# A nanobody against holo-[acyl-carrier-protein] synthase

Holo-[acyl-carrier-protein] synthase attaches the phosphopantetheine arm to acyl carrier protein. The target here is the enzyme from *Azoarcus* sp., and the site spans several helices, a short stretch of strand and a loop.

Target sequence: MIHGIGTDIVHIARIRTSLERHGERFAERILAESEREAWRASRDPARFLAKRFAAKEAFGKALGTGVAVPATLHAVAVDHDALGKPLYRYGDGLQTYLDDRRLNAHLSLTDENDYVVAFAVIETR

Starting nanobody (VHH): QVQLVESGGGLVQPGGSLRLSCAASGFDFFDRIMAWFRQAPGKEREGVSWLLVFIDRATYVDSVKDRFTISRHNANNTVYLQMNMLKPEDTAIYYCAAFSGSVSSRLAEAADYWGQGTQVTVSS

Residues are numbered sequentially along each chain, without an antibody numbering scheme. All structures and outcomes described here come from computation rather than measurement.

In the starting model, the binder's CDR1 forms salt bridges from Asp28 and Asp31 to target Arg25. In CDR2, Phe54 and Ile55 cover a hydrophobic patch that includes target Ile15, Phe26, Ile30, Phe53 and Leu73, while Arg57 pairs with target Asp8 and Glu57. Each variant is made from, and compared with, the best design so far, called the working design.

## CDR1 and CDR2 on the helical face

The first variant combines F30G with I55Y and is a poorer predicted binder. Originally, binder Phe30 rests against target His22 and Arg25, and binder Ile55 against target Ile15, Phe26 and Phe53. The variant cannot be placed reliably. Losing a ring at one position or crowding the patch at the other could be responsible.

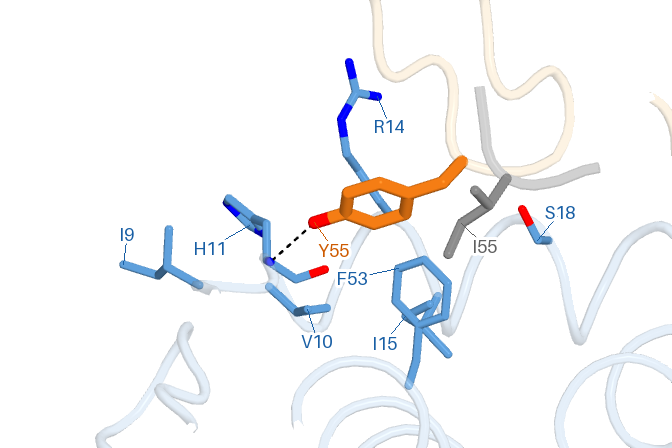
The I55Y mutation, with the old side chain in gray, the new one in orange and target residues, including Arg14, Ile15 and Phe53, in blue. Dashes in these pictures mark polar contacts in a single prediction; a bond that most other predictions lack is treated as absent in the text.

On its own, I55L is also expected to hurt, and it yields no dependable model of the complex. Leucine matches isoleucine in size and hydrophobicity but branches farther from the backbone, so the patch probably selects for shape as well as nonpolar character.

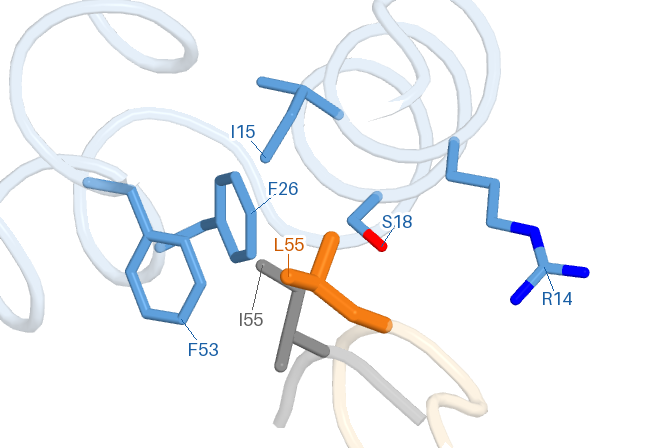
I55L beside target Arg14, Ile15, Ser18, Phe26 and Phe53.

The mutation F30E is predicted to be harmful. A glutamate might seem a natural partner for target Arg25, yet the binder's position becomes uncertain. A carboxylate apparently cannot replace the broad surface that the ring offers target His22 and Arg25. The starting sequence remains the working design.

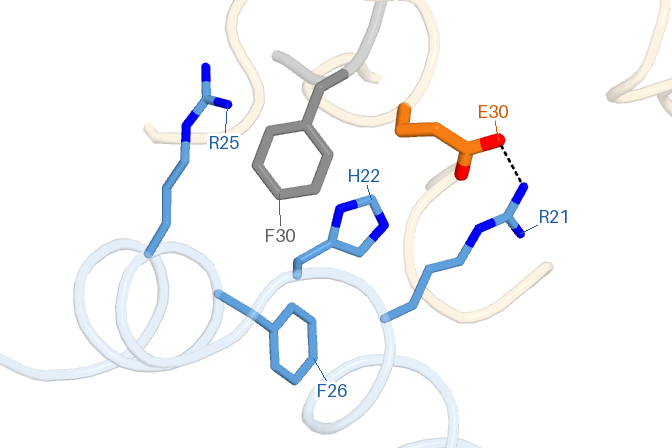
F30E with target Arg21, His22, Arg25 and Phe26.

## CDR3 along the target loop

Together, G101L and S102D give a better predicted binder and are carried forward. Binder Gly101 had a backbone hydrogen bond to target Arg29, whereas leucine lies against that residue. Binder Asp102, like the serine before it, only grazes the target loop. Elsewhere, binder Arg106 gains a hydrogen bond to the backbone of target Val67. CDR3 may be settling more snugly, though neither mutation can be credited separately.

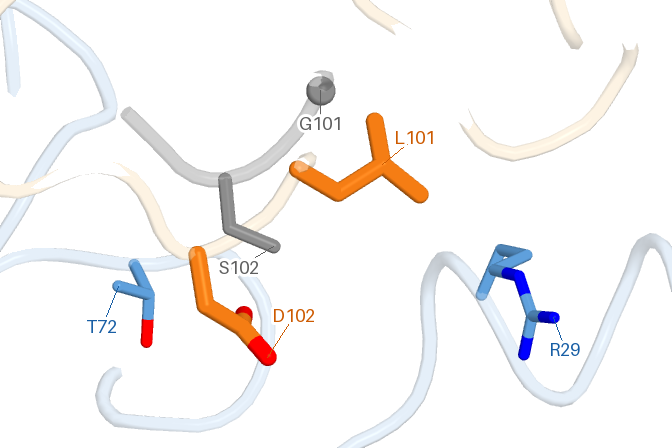
G101L and S102D near target Arg29 and Thr72.

Pairing D31Q with S104V is expected to hurt greatly. In the working design, binder Asp31 forms salt bridges with target Arg25 and Arg29, while binder Ser104 brushes target Ala68 and Val69. No trustworthy arrangement emerges for the variant. The loss of charge is a plausible cause, but a branched valine beside the loop could also interfere.

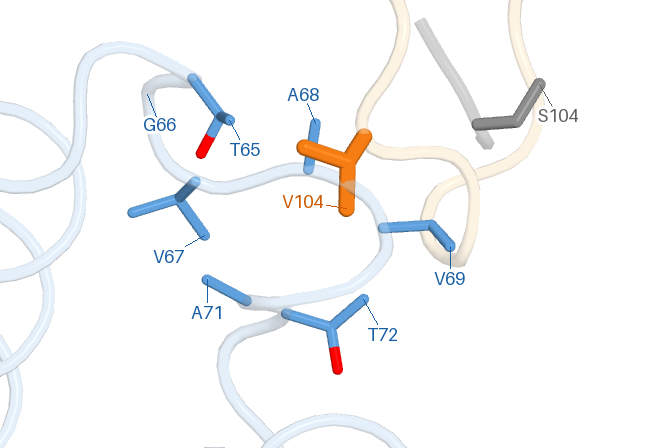
S104V, with the variant laid onto the earlier design's pose, beside target loop residues including Val67, Ala68 and Val69.

V103D is predicted to be helpful and enters the working design. Binder position 103 gives up its main-chain hydrogen bond with target Val69, and binder Ser104 takes it over. Binder Asp102 also gains a hydrogen bond to target His74, and binder Arg106 comes to rest on target Ala68. Since the new aspartate hardly meets the target, the benefit probably comes from a shift in how CDR3 lines up with the loop.

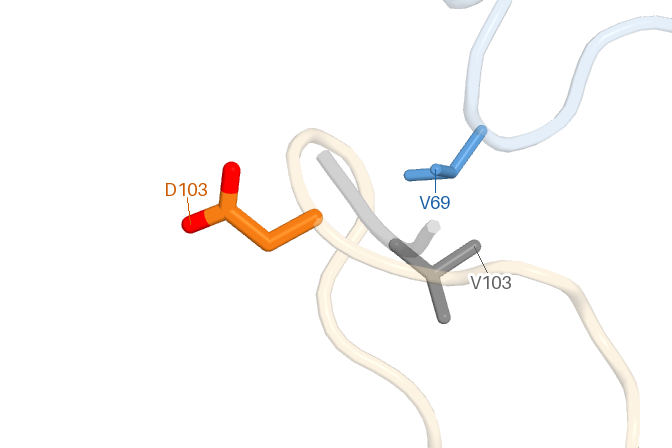
V103D beside target Val69, with the old binder laid onto the new pose.

## The helical face and the periphery

A variant carrying F30Y and D56G is a poorer predicted binder and is set aside. The tyrosine keeps the contact with target His22 but loses that with target Arg25. Binder Asp56 only skims target Arg14 at this stage, and glycine makes no lasting contact. Either the altered ring packing or a more flexible CDR2 could explain the result.

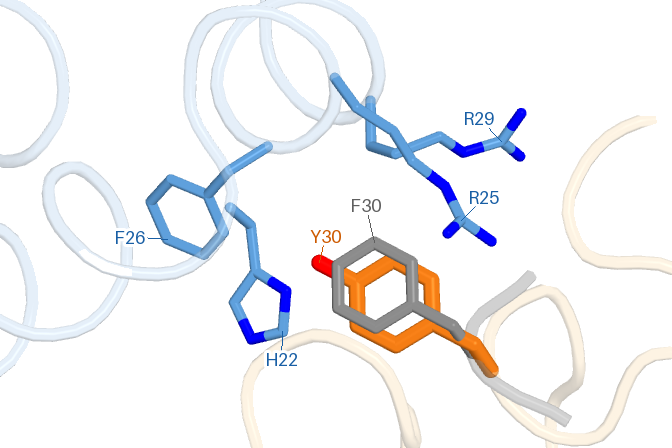
F30Y among target His22, Arg25, Phe26 and Arg29.

A111V is predicted to be harmless but brings no clear gain. Neither alanine nor valine engages the target at this CDR3 position, and the working design keeps alanine.

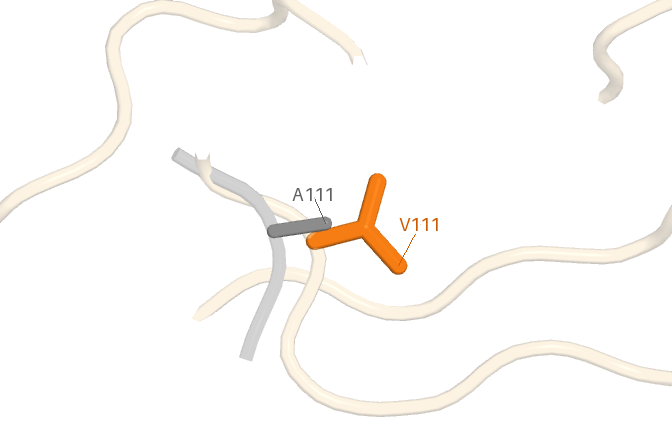
A111V, with no target residue close enough to be drawn.

With D28Q and I55F, the nanobody is a much poorer predicted binder. Binder Asp28 had paired with target Arg25, while binder Ile55 sat in the hydrophobic patch and hydrogen-bonded through its backbone to target Arg14. The variant finds no convincing placement. It removes a charge and adds bulk at once, and either could be costly.

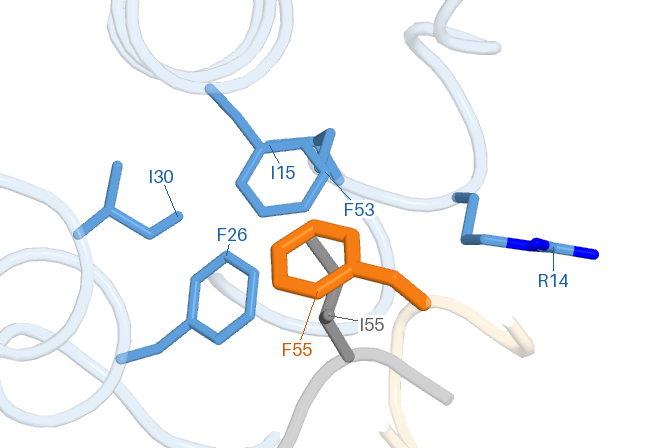
I55F with target Arg14, Ile15, Phe26, Ile30 and Phe53.

## Around target Val67 and Val69

S105T and A108P together are expected to help, and both are kept. Binder Ser105 had only glancing contact with target Ala68 and Val69, whereas threonine, with its extra methyl group, nestles against Val69. Binder position 108 stays clear of the target, although proline might stiffen CDR3. Their separate contributions are unknown.

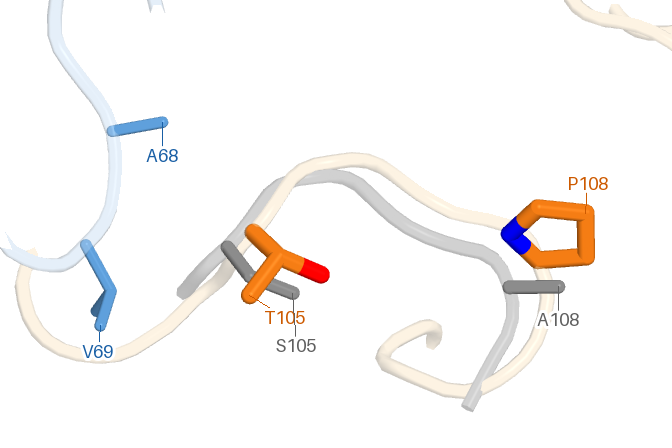
S105T and A108P, shown with target Ala68 and Val69.

Combining F30Y with L52M yields a better predicted binder, which becomes the working design. Binder Tyr30 again touches target His22 without Arg25. Binder Met52 retains leucine's contact with target Phe53 and also reaches target Val67, as suits a longer, flexible nonpolar chain. Methionine is a plausible source of the gain, since F30Y fared worse with another partner, but neither mutation is tested alone.

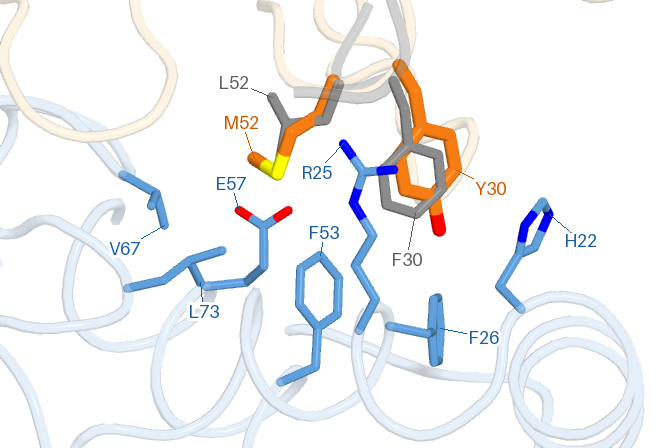
F30Y and L52M with target residues including His22, Arg25, Phe53 and Val67.

The single mutation R106Y is predicted to be very harmful. Like the arginine, tyrosine hydrogen-bonds to the backbone of target Val67 and leans on target Ala68, and it even adds packing against Val67. These contacts do not explain the loss. Arginine's charge or flexibility may matter in a way they do not reveal.

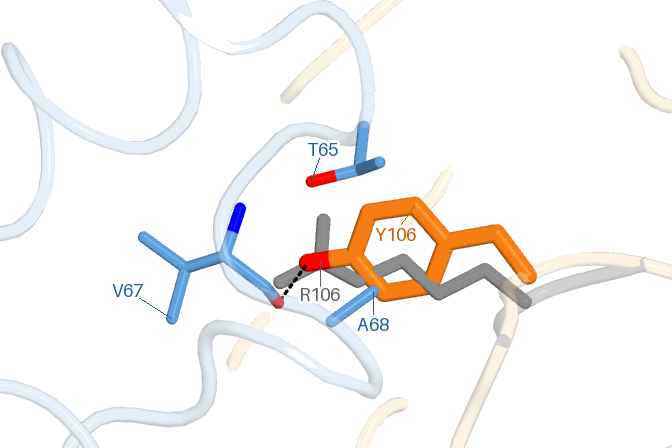
R106Y beside target Thr65, Val67 and Ala68.

## The contact surface and its supports

I33T is expected to hurt badly. Neither residue at binder position 33 makes steady contact with the target, but the interface changes elsewhere. Binder Met52 leaves target Val67, binder Arg57 loses its salt bridge to target Glu57, and binder Ser104 loses its main-chain bond with target Val69. Binder Arg72 also approaches the like-charged target Arg21. The isoleucine probably supports the binding loops from within the nanobody.

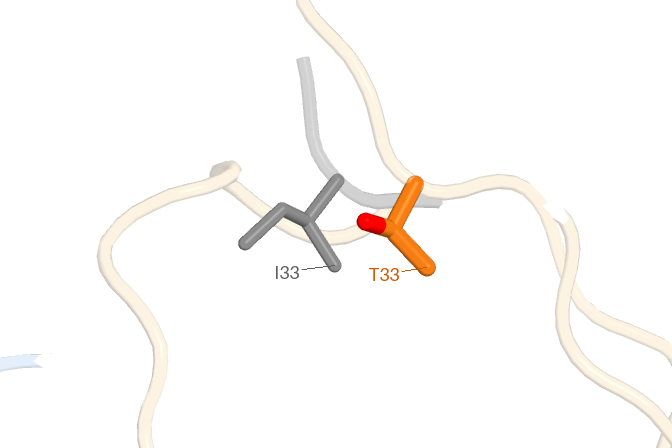
I33T, with no target residue near enough to appear.

The variant with S104G and R106Y is a far poorer predicted binder. Glycine preserves the main-chain bond with target Val69, while tyrosine keeps the bond to target Val67 and spreads over target Gly66, Val67 and Ala68. Again the contacts offer no explanation, but the outcome resembles that of R106Y alone, so it says little about the glycine.

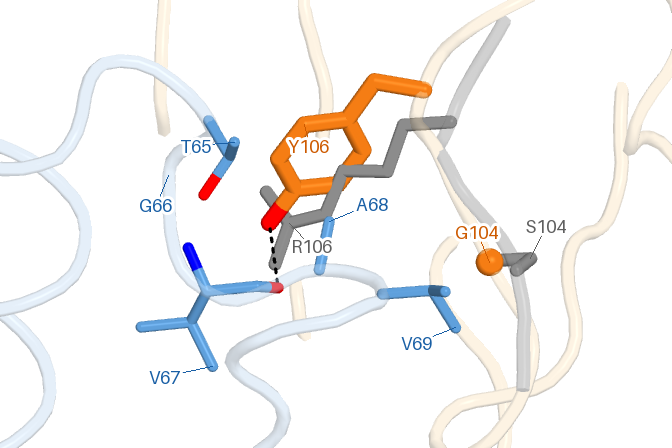
S104G and R106Y along the target stretch from Thr65 to Val69.

D103T together with R106Y is likewise predicted to be strongly harmful. Binder position 103 trades a light touch on target Val69 for one on target Pro70 and Thr72, and the tyrosine holds target Val67 only backbone to backbone. Binder Met52 moves from target Val67 to Leu73, and binder Thr105 comes off target Val69. The grip on the loop appears looser, though R106Y could account for the outcome by itself.

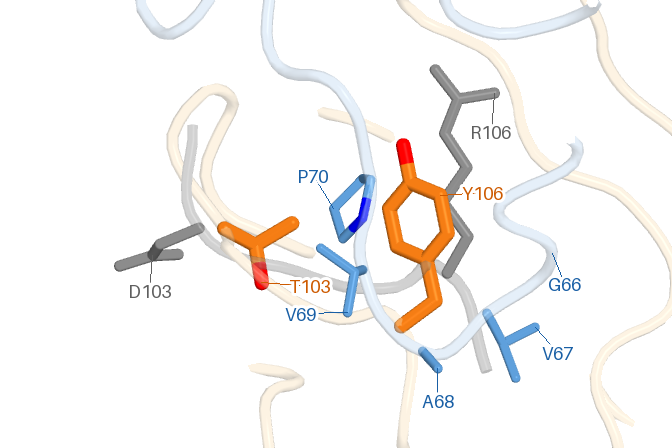
D103T and R106Y along the target stretch from Gly66 to Pro70.

Made alone, I55F is expected to hurt severely. The isoleucine's fit against target Ile15, Phe26 and Phe53 gives way to a complex that cannot be modelled with confidence. Taken with the leucine and tyrosine variants, this suggests that the patch needs isoleucine's compact, β-branched shape.

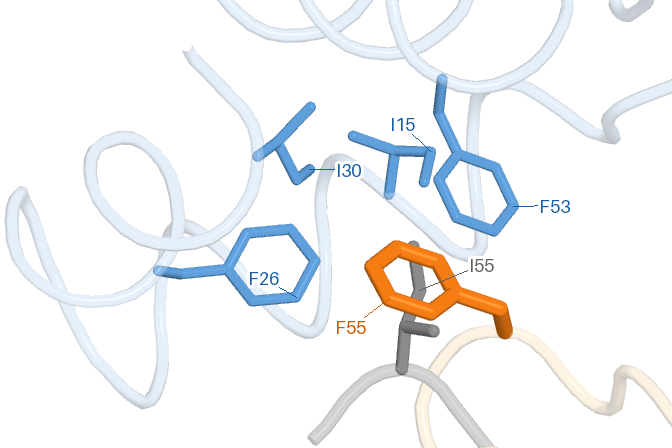
I55F among target Ile15, Phe26, Ile30 and Phe53.

F29L is predicted to be harmless, leaving the design about where it was. Neither side chain at this binder position holds a contact with the target, and the mutation is not carried forward.

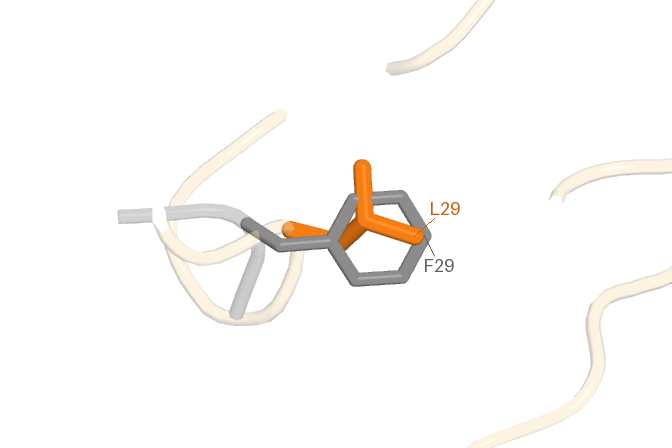
F29L, with no target residue within drawing range.

## The assembled interface

The best design overall carries F30Y, L52M, G101L, S102D, V103D, S105T and A108P. It is a far better predicted binder than the starting nanobody, and its interface is modelled with confidence.

Final sequence: QVQLVESGGGLVQPGGSLRLSCAASGFDFYDRIMAWFRQAPGKEREGVSWLMVFIDRATYVDSVKDRFTISRHNANNTVYLQMNMLKPEDTAIYYCAAFSLDDSTRLPEAADYWGQGTQVTVSS

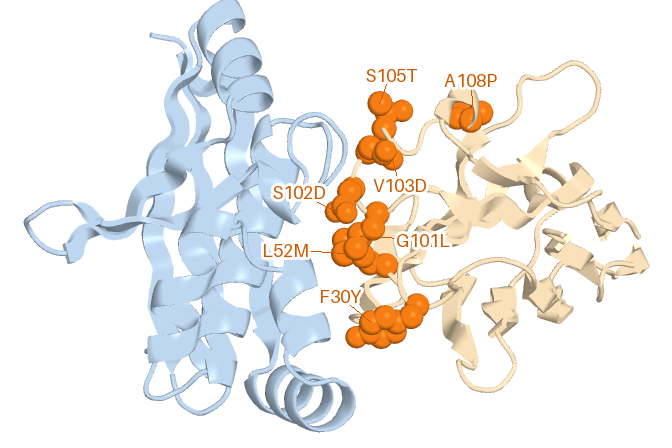
The whole final complex, with the target in pale blue, the binder in pale orange and the side chains that differ from the start as orange spheres.

The predictions favor a closely fitted hydrophobic center in CDR2. Binder Ile55 meets target Ile15, Phe26 and Phe53, binder Phe54 covers target Phe26, Arg29, Ile30 and Leu73, and binder Met52 links target Phe53 with Val67. Complementary charges flank this center: acids at binder positions 28 and 31 face target Arg25 and Arg29, and binder Arg57 faces target Asp8 and Glu57. An aromatic ring at binder position 30 rests on target His22.

In CDR3, they favor a loop that follows the target's backbone, with binder Ser104 bonded to target Val69 and binder Arg106 to target Val67. Binder Leu101 and Thr105 add packing, binder Asp102 reaches target His74, and binder Asp103 seems to help set the alignment.

They disfavor leucine or an aromatic ring at binder position 55, glutamate at 30, tyrosine at 106 and threonine in place of the supporting Ile33. Neutralizing the CDR1 acids also looks risky, although that evidence comes only from paired mutations.